User: This site poses a mixed problem. A nonpolar strip of leucine, valine, alanine and methionine runs along the target's helices, with acids and bases crowding its edges. A binder has to cover the grease without burying a charge badly or setting like charges together. The target is the DUF4145 domain-containing protein from Cytophaga, and the binder is a small helical protein.
Target sequence: MYKMKLFKDITAEEIKQECILVEDLLQASLNKASLLPVARLVAIMTLEKTLRHILYAEYKTITKIKFSVLIDKGCQCGYMKTDIAEEFRKLKEYRNASAHHGLMLLDTIETYMPVNEIIQHIHDLLDNFALTKEG
Starting binder: MSKEIEELLKESKKALGNKKTDHDNIIVLAKVYLKVMKEIQKSKSSGDDPSDNKRLERILDILMDKIFENLEQYIKEDEEDDE

Modelled complex:
Amino acid sequence: MYKMKLFKDITAEEIKQECILVEDLLQASLNKASLLPVARLVAIMTLEKTLRHILYAEYKTITKIKFSVLIDKGCQCGYMKTDIAEEFRKLKEYRNASAHHGLMLLDTIETYMPVNEIIQHIHDLLDNFALTKEG
Amino acid sequence: MSKEIEELLKESKKALGNKKTDHDNIIVLAKVYLKVMKEIQKSKSSGDDPSDNKRLERILDILMDKIFENLEQYIKEDEEDDE
Repeated sequence: MYKMKLFKDITAEEIKQECILVEDLLQASLNKASLLPVARLVAIMTLEKTLRHILYAEYKTITKIKFSVLIDKGCQCGYMKTDIAEEFRKLKEYRNASAHHGLMLLDTIETYMPVNEIIQHIHDLLDNFALTKEG
Repeated sequence: MSKEIEELLKESKKALGNKKTDHDNIIVLAKVYLKVMKEIQKSKSSGDDPSDNKRLERILDILMDKIFENLEQYIKEDEEDDE
């Protein structure tokens, strides 16, 4: 029996609450544009947390899993198609670049999945995972 | 200084304190950022003391810097192969 709460418990409710935070940040970014990169970074972190949540059974004995490995495994397990996996890999690159160089480079925003689409994918992943557990 | 601003300053200090960098701390920092930002917007609408607003704006800058410090450390740990 795998336990979702082995090292730092990750729950669907926790992820949903983080999605609400992202939506709040995104809405606030209409009044303060510098919050848009914050909203995107938090969304990407929440996406990673979601992949950790739904793939926990595959990695229960491993305490650290790279984001890239989670994306690859999620694709292999059928949680996302290859084109979506490639978009998620671009999001990982955005996250890494932003952390090393400060706030996101605004001229590359059109290259990356919009924040609201990231949130929609998170909800889709949680819904698909819930259906898999029931069936 | 209003009680609401005093509570925000206290909450900001706690979030900026000696916690290790992790995902949860980044979430807490982002939540506090939004609260301070909303208080500044509310204060500007009502014409409250502008010195409190300037202090809160400096706190926003510190919070943003701390968010990216925590993110950088988090990503370094994620990029390392510890297995």
How far can we trust what is said about binding here?

Expert: As prediction only. Each verdict on binding is deduced from modelled structures, and no one has measured any of them. In the starting model, the binder's helices 2 and 3 supply the contacts. Ile27, Leu34 and Met37 on helix 2, with Met64, Phe68, Leu71 and Ile75 on helix 3, cover the nonpolar strip, while charged and polar side chains work around it.

User: Start with helix 2. The binder's Lys31 lies against the target's Leu21. What does Lys31→Leu do?

Expert: It brings a predicted loss, so the starting design stands. The binder shifts in the model, and Leu31 ends up only loosely near the target's Ser98, Ala99, Gly102 and Leu103. The binder's Leu34 also loses the target's Leu25. One likely reason is that the swap removes a positive charge from a region with several target acids.

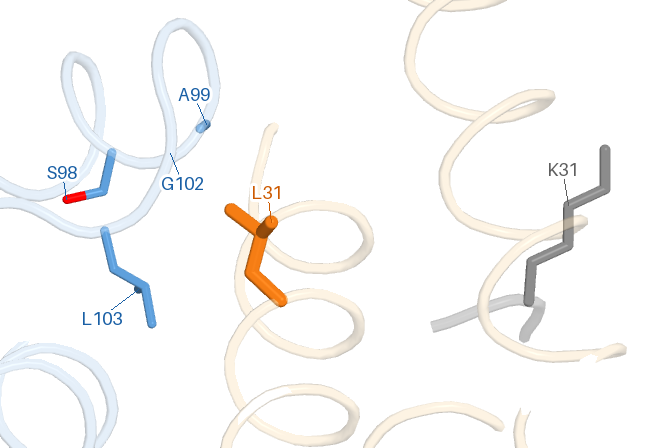
Lys31→Leu with the old binder laid onto the new pose, showing the old side chain in gray, the new one in orange, and the target's Ser98, Ala99, Gly102 and Leu103 in blue. In every panel, a dashed line is a polar contact in that particular model; some don't hold up in repeat predictions, and the text doesn't count them.

User: One residue back, the binder's Ala30 makes only light contact with the target's Leu21 and Leu25. What about Ala30→Arg?

Expert: Here the predicted loss is large, and the swap is dropped. The model can no longer settle on where the binder sits, so there are no new contacts to read. A long, charged side chain is probably a poor match for two leucines.

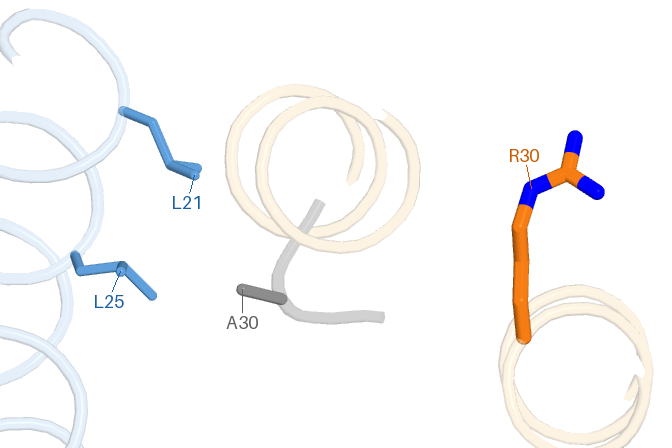
Ala30→Arg laid onto the earlier design's pose, with the target's Leu21 and Leu25.

User: The binder's Ile27 rests on the target's Glu18 and Leu21. Suppose we trim it slightly, Ile27→Val?

Expert: Predicted affinity hardly moves, and Ile27 is kept. Val27 holds the same two target residues. Farther off, the binder's Tyr74 gains contact with the target's Glu48, and Asp78 trades a salt bridge with Arg52 for contact with Lys66. The swap exchanges one nonpolar side chain for a similar one, which may be why so little changes.

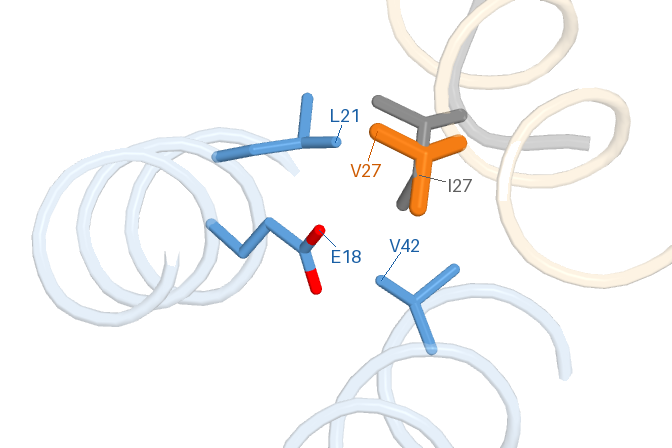
Ile27→Val, with the target's Glu18, Leu21 and Val42.

User: Same position, same two contacts, but Ile27→Leu?

Expert: This variant is expected to enhance affinity, and Leu27 is carried forward into the best design so far. Leu27 still covers the target's Glu18 and Leu21. The binder's Met64 picks up the target's Ser34, and Asp24 no longer crowds the like-charged Glu18, though it gives up its salt bridge with Lys49. Asp78 also loses its salt bridge with Arg52. These mixed changes don't settle why leucine does better; its different shape may simply suit the site.

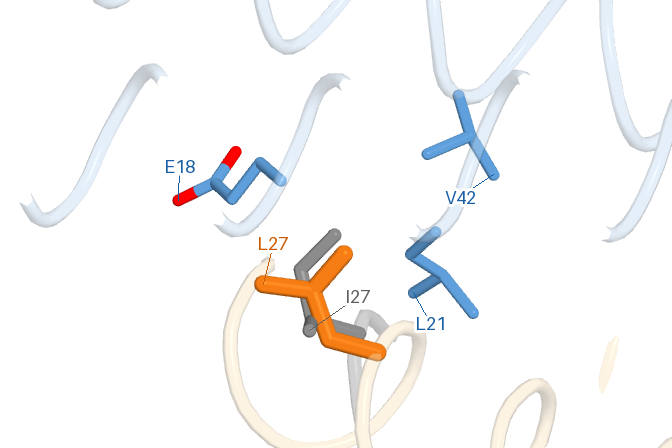
Ile27→Leu, with the target's Glu18, Leu21 and Val42.

User: With Leu27 in place, go back to the binder's Lys31, still against the target's Leu21. How does Lys31→Met fare?

Expert: A predicted loss again, so lysine stays. Met31 touches Leu21 only weakly. The binder's Leu71 gains the target's Ser98 and Ala99, and Tyr74 gains a hydrogen bond to Glu48, but Met64 loses Leu35 and Phe68 loses Val38. Methionine is long and flexible like lysine but uncharged, which again suggests that the positive charge matters here.

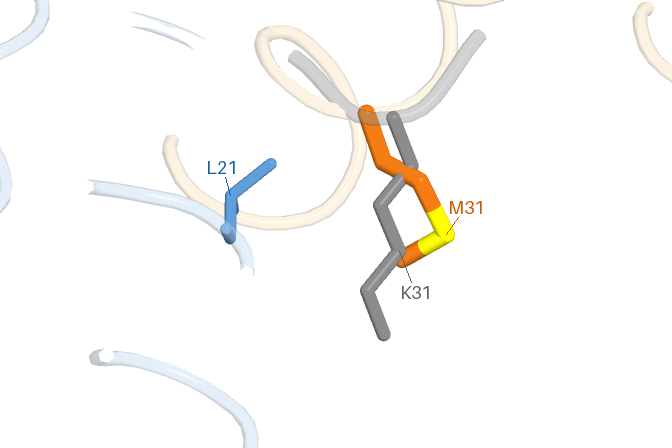
Lys31→Met, with the target's Leu21.

User: The binder's Tyr33, also on helix 2, packs against the target's Leu35. What if it loses only its hydroxyl, Tyr33→Phe?

Expert: The swap is expected to reduce affinity, and Tyr33 remains. Phe33 keeps Leu35 and even adds the target's Lys32. Among the helix 3 contacts, some are gained and others lost. The hydroxyl seems to be worth keeping, but the contacts don't show what it does.

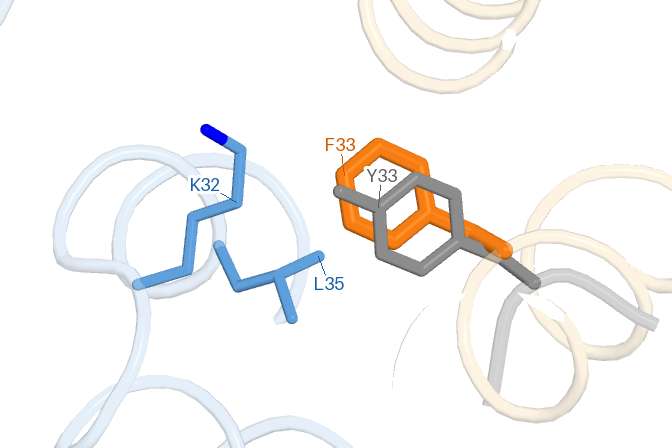
Tyr33→Phe, with the target's Lys32 and Leu35.

User: In the best design so far, the binder's Ala30 packs on the target's Leu21 and Leu25. Now try Ala30→Val.

Expert: That gives a predicted gain, and Val30 joins Leu27 in the best design so far. The same two leucines are touched, with no other change in contacts. Valine probably helps by offering them more nonpolar surface than alanine does.

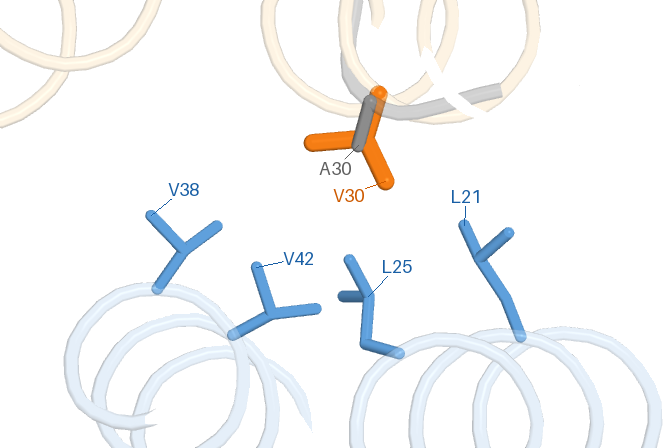
Ala30→Val, with the target's Leu21, Leu25, Val38 and Val42.

User: Back to the binder's Lys31 on the target's Leu21, this time keeping the charge: Lys31→Arg?

Expert: No clear change is predicted, so lysine is kept. Arg31 still packs on Leu21. With leucine and methionine both predicted to be worse here, the likeliest shared requirement is a positive charge.

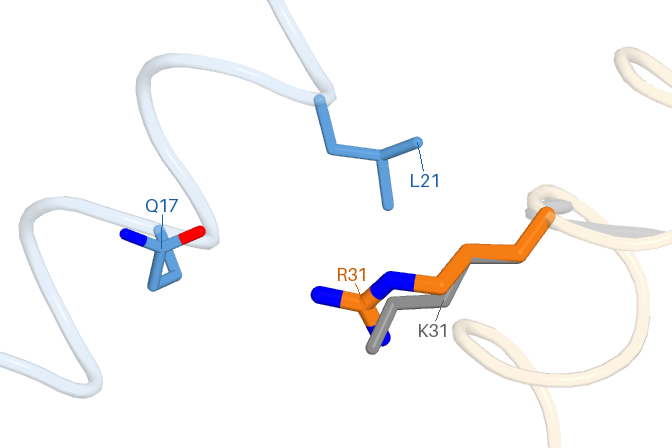
Lys31→Arg, with the target's Gln17 and Leu21.

User: The binder's Lys20 sits in a loop and has no steady contact with the target. Does reversing its charge, Lys20→Asp, matter?

Expert: Surprisingly, yes: the predicted loss is large, and Lys20 stays. Asp20 comes loosely near the target's Lys5, which should be a compatible pairing. Elsewhere the binder's Leu27 loses Leu21, and Met64 loses Ser34 and Leu35, while Met37 gains Lys32, Phe68 gains Leu41 and Tyr74 gains a hydrogen bond to Glu48. The contacts don't account for so large a drop.

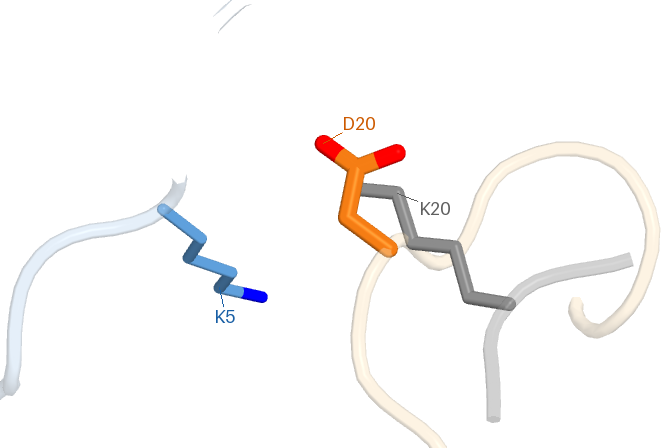
Lys20→Asp with the old binder laid onto the new pose, and the target's Lys5.

User: On helix 3, the binder's Leu71 packs against the target's Leu41 and Met45. What follows from Leu71→Lys?

Expert: A large predicted loss follows, and leucine is retained. The model places the binder differently, and Lys71 finds no steady contact with the target. Putting a charge where the target offers leucine and methionine is the probable fault.

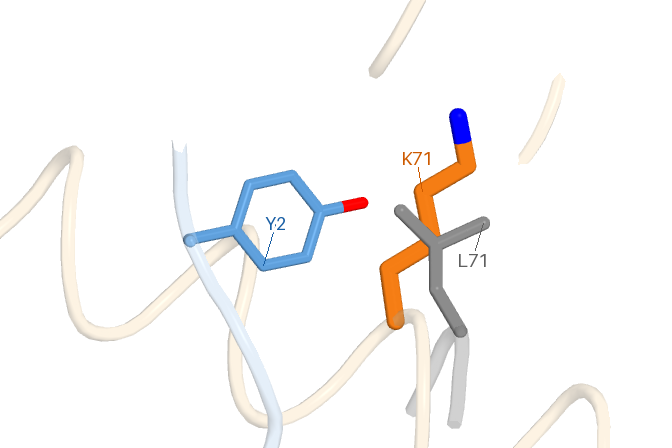
Leu71→Lys with the old binder laid onto the new pose, and the target's Tyr2.

User: One turn along, the binder's Ile75 touches the target's Leu41, Arg95 and Ala99. Could a polar side chain serve, as in Ile75→Gln?

Expert: Affinity is expected to fall, so Ile75 stays. Gln75 keeps Arg95 and Ala99 but loses Leu41. The binder's Met64 also loses Ser34 and Leu35, and Ile67 loses Val38, though Tyr74 gains a hydrogen bond to Glu48. Glutamine's polarity likely suits Leu41 less well than isoleucine does.

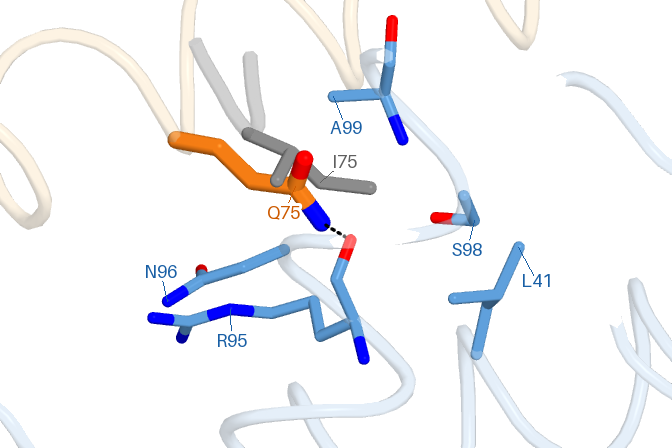
Ile75→Gln, with the target's Leu41, Arg95, Asn96, Ser98 and Ala99.

User: The binder's His23, on helix 2, hydrogen-bonds to the target's Glu18 and packs on Met45 and Lys49. What about His23→Trp?

Expert: The prediction is close to level, and histidine is kept. Trp23 gives up Glu18 and Lys49, holds Met45 and adds the target's Val42, while the binder's Leu71 loses Leu41. Tryptophan's large nonpolar ring may make up for the missing hydrogen bond.

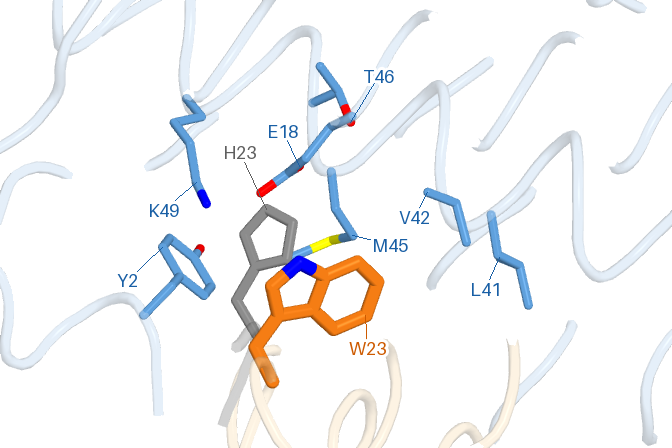
His23→Trp, with the target's Tyr2, Glu18, Leu41, Val42, Met45, Thr46 and Lys49.

User: The binder's Tyr74, on helix 3, packs on the target's Met45. Remove its hydroxyl: Tyr74→Phe?

Expert: A predicted loss, so tyrosine stays. Phe74 still packs on Met45, and the only listed change is remote: the binder's Met64 loses Ser34. The hydroxyl may matter, but the contacts don't reveal how.

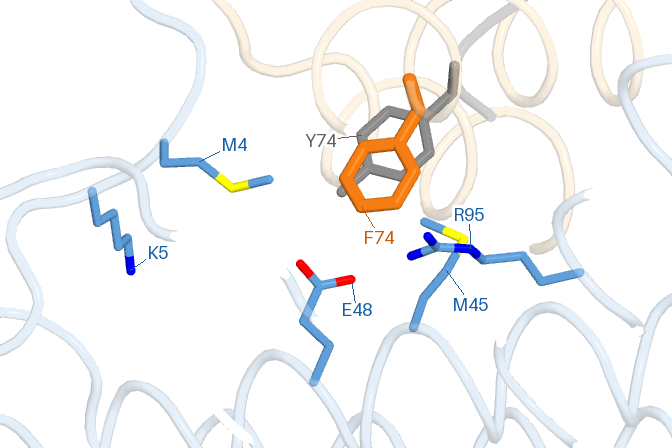
Tyr74→Phe, with the target's Met4, Lys5, Met45, Glu48 and Arg95.

User: Return to the binder's His23, with its hydrogen bond to the target's Glu18 and its packing on Met45 and Lys49. How about an acid, His23→Glu?

Expert: This one is expected to reduce affinity, and His23 remains. Glu23 keeps Met45 and Lys49 and forms salt bridges with the target's Arg52 and Lys64, yet it lies close to Glu48, loses the bond to Glu18, and the whole binder shifts. The binder's Leu27 loses Leu21 as well. Adding negative charge beside the target's acids probably costs more than the new salt bridges return.

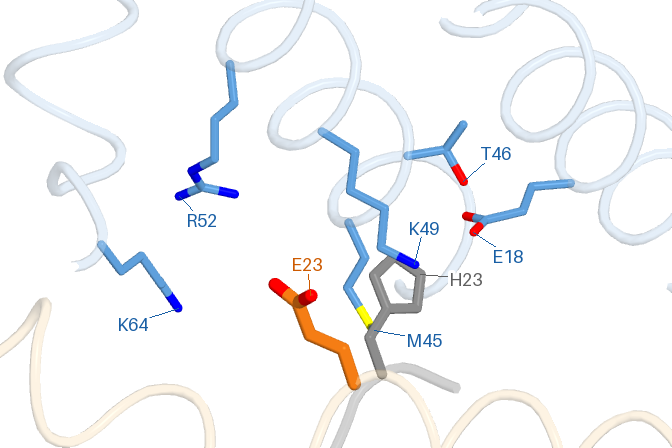
His23→Glu, with the target's Glu18, Met45, Thr46, Lys49, Arg52 and Lys64.

User: The binder's Leu34 packs on the target's Asp24 and Leu25. Is Leu34→Ile a neutral exchange?

Expert: Not in the model, which gives a predicted loss; leucine stays. Ile34 touches the same pair, but the binder's Met37 loses Leu35, Met64 loses Ser34 and Asp82 loses Lys66. Size and polarity barely differ, so side-chain shape is the likelier cause.

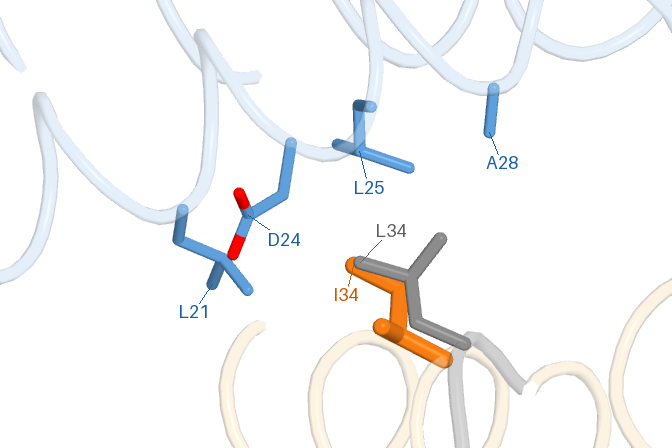
Leu34→Ile, with the target's Leu21, Asp24, Leu25 and Ala28.

User: The binder's Glu72, on helix 3, packs on the target's Ala99. Shorten it but keep the charge: Glu72→Asp?

Expert: Affinity is predicted to drop, and Glu72 is kept. Asp72 has only a faint contact with Ala99. The binder's Leu27 loses Leu21 and Met64 loses Ser34 and Leu35, despite gains by Phe68, Tyr74 and Asp78 elsewhere. The shorter side chain probably reaches Ala99 less well.

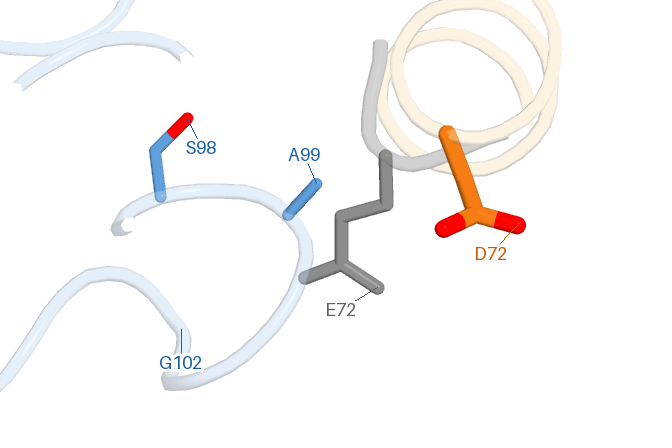
Glu72→Asp, with the target's Ser98, Ala99 and Gly102.

User: And the binder's Tyr74 on the target's Met45 once more, now as Tyr74→His?

Expert: Predicted affinity stays about where it was, and Tyr74 is retained. His74 still packs on Met45. The binder's Asp82 gains a salt bridge with Lys66, while Glu79 loses its hydrogen bond to His100. Histidine, like tyrosine, is an aromatic ring with a polar group, which phenylalanine lacks; that may be the useful combination.

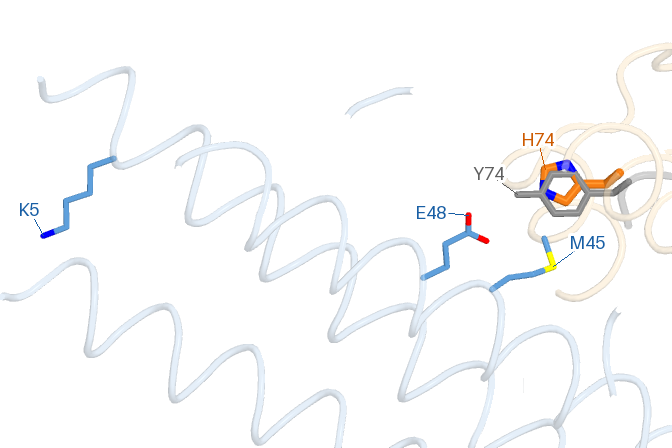
Tyr74→His, with the target's Lys5, Met45 and Glu48.

User: So which design ends up on top, and what does this target want from a binder?

Expert: The best overall carries Ile27→Leu and Ala30→Val, and its predicted gain over the start is large.
Final binder: MSKEIEELLKESKKALGNKKTDHDNILVLVKVYLKVMKEIQKSKSSGDDPSDNKRLERILDILMDKIFENLEQYIKEDEEDDE

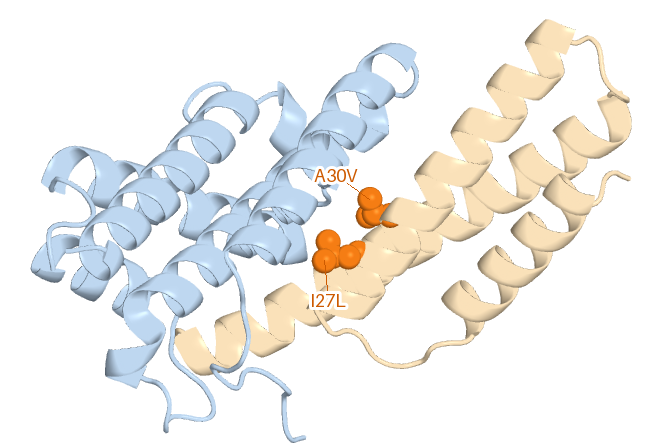
The whole final complex, with the target in pale blue, the binder in pale orange, and the side chains that differ from the start as orange spheres.

Expert: The predictions favor a nonpolar core on two binder helices. Leucine does best at 27, and valine beats alanine at 30, where arginine is strongly disfavored; both positions face the target's Leu21. Leucine is preferred to isoleucine at 34. On helix 3, leucine at 71 and isoleucine at 75 cover the target's Leu41, and polar or charged replacements there are predicted to hurt. Met37, Met64 and Phe68 also pack on the strip in the final model, but no swap tests them.

Around that core, details count. Position 31 favors lysine or arginine over uncharged side chains. Tyrosine is preferred to phenylalanine at 33, and tyrosine or histidine to phenylalanine at 74, for reasons the contacts leave open. Position 23 accepts histidine or tryptophan but not glutamate, and 72 favors glutamate over the shorter aspartate. At the edge, the binder's Asp78, Asp81 and Asp82 form modelled salt bridges with the target's Lys5, Arg95, Lys64 and Lys92, though their value is untested.

What to avoid, then, is charge facing the leucines, new acids near the target's Glu18 and Glu48, and the assumption that a residue without contacts is free to change: Lys20→Asp is predicted to be costly, and the model doesn't say why.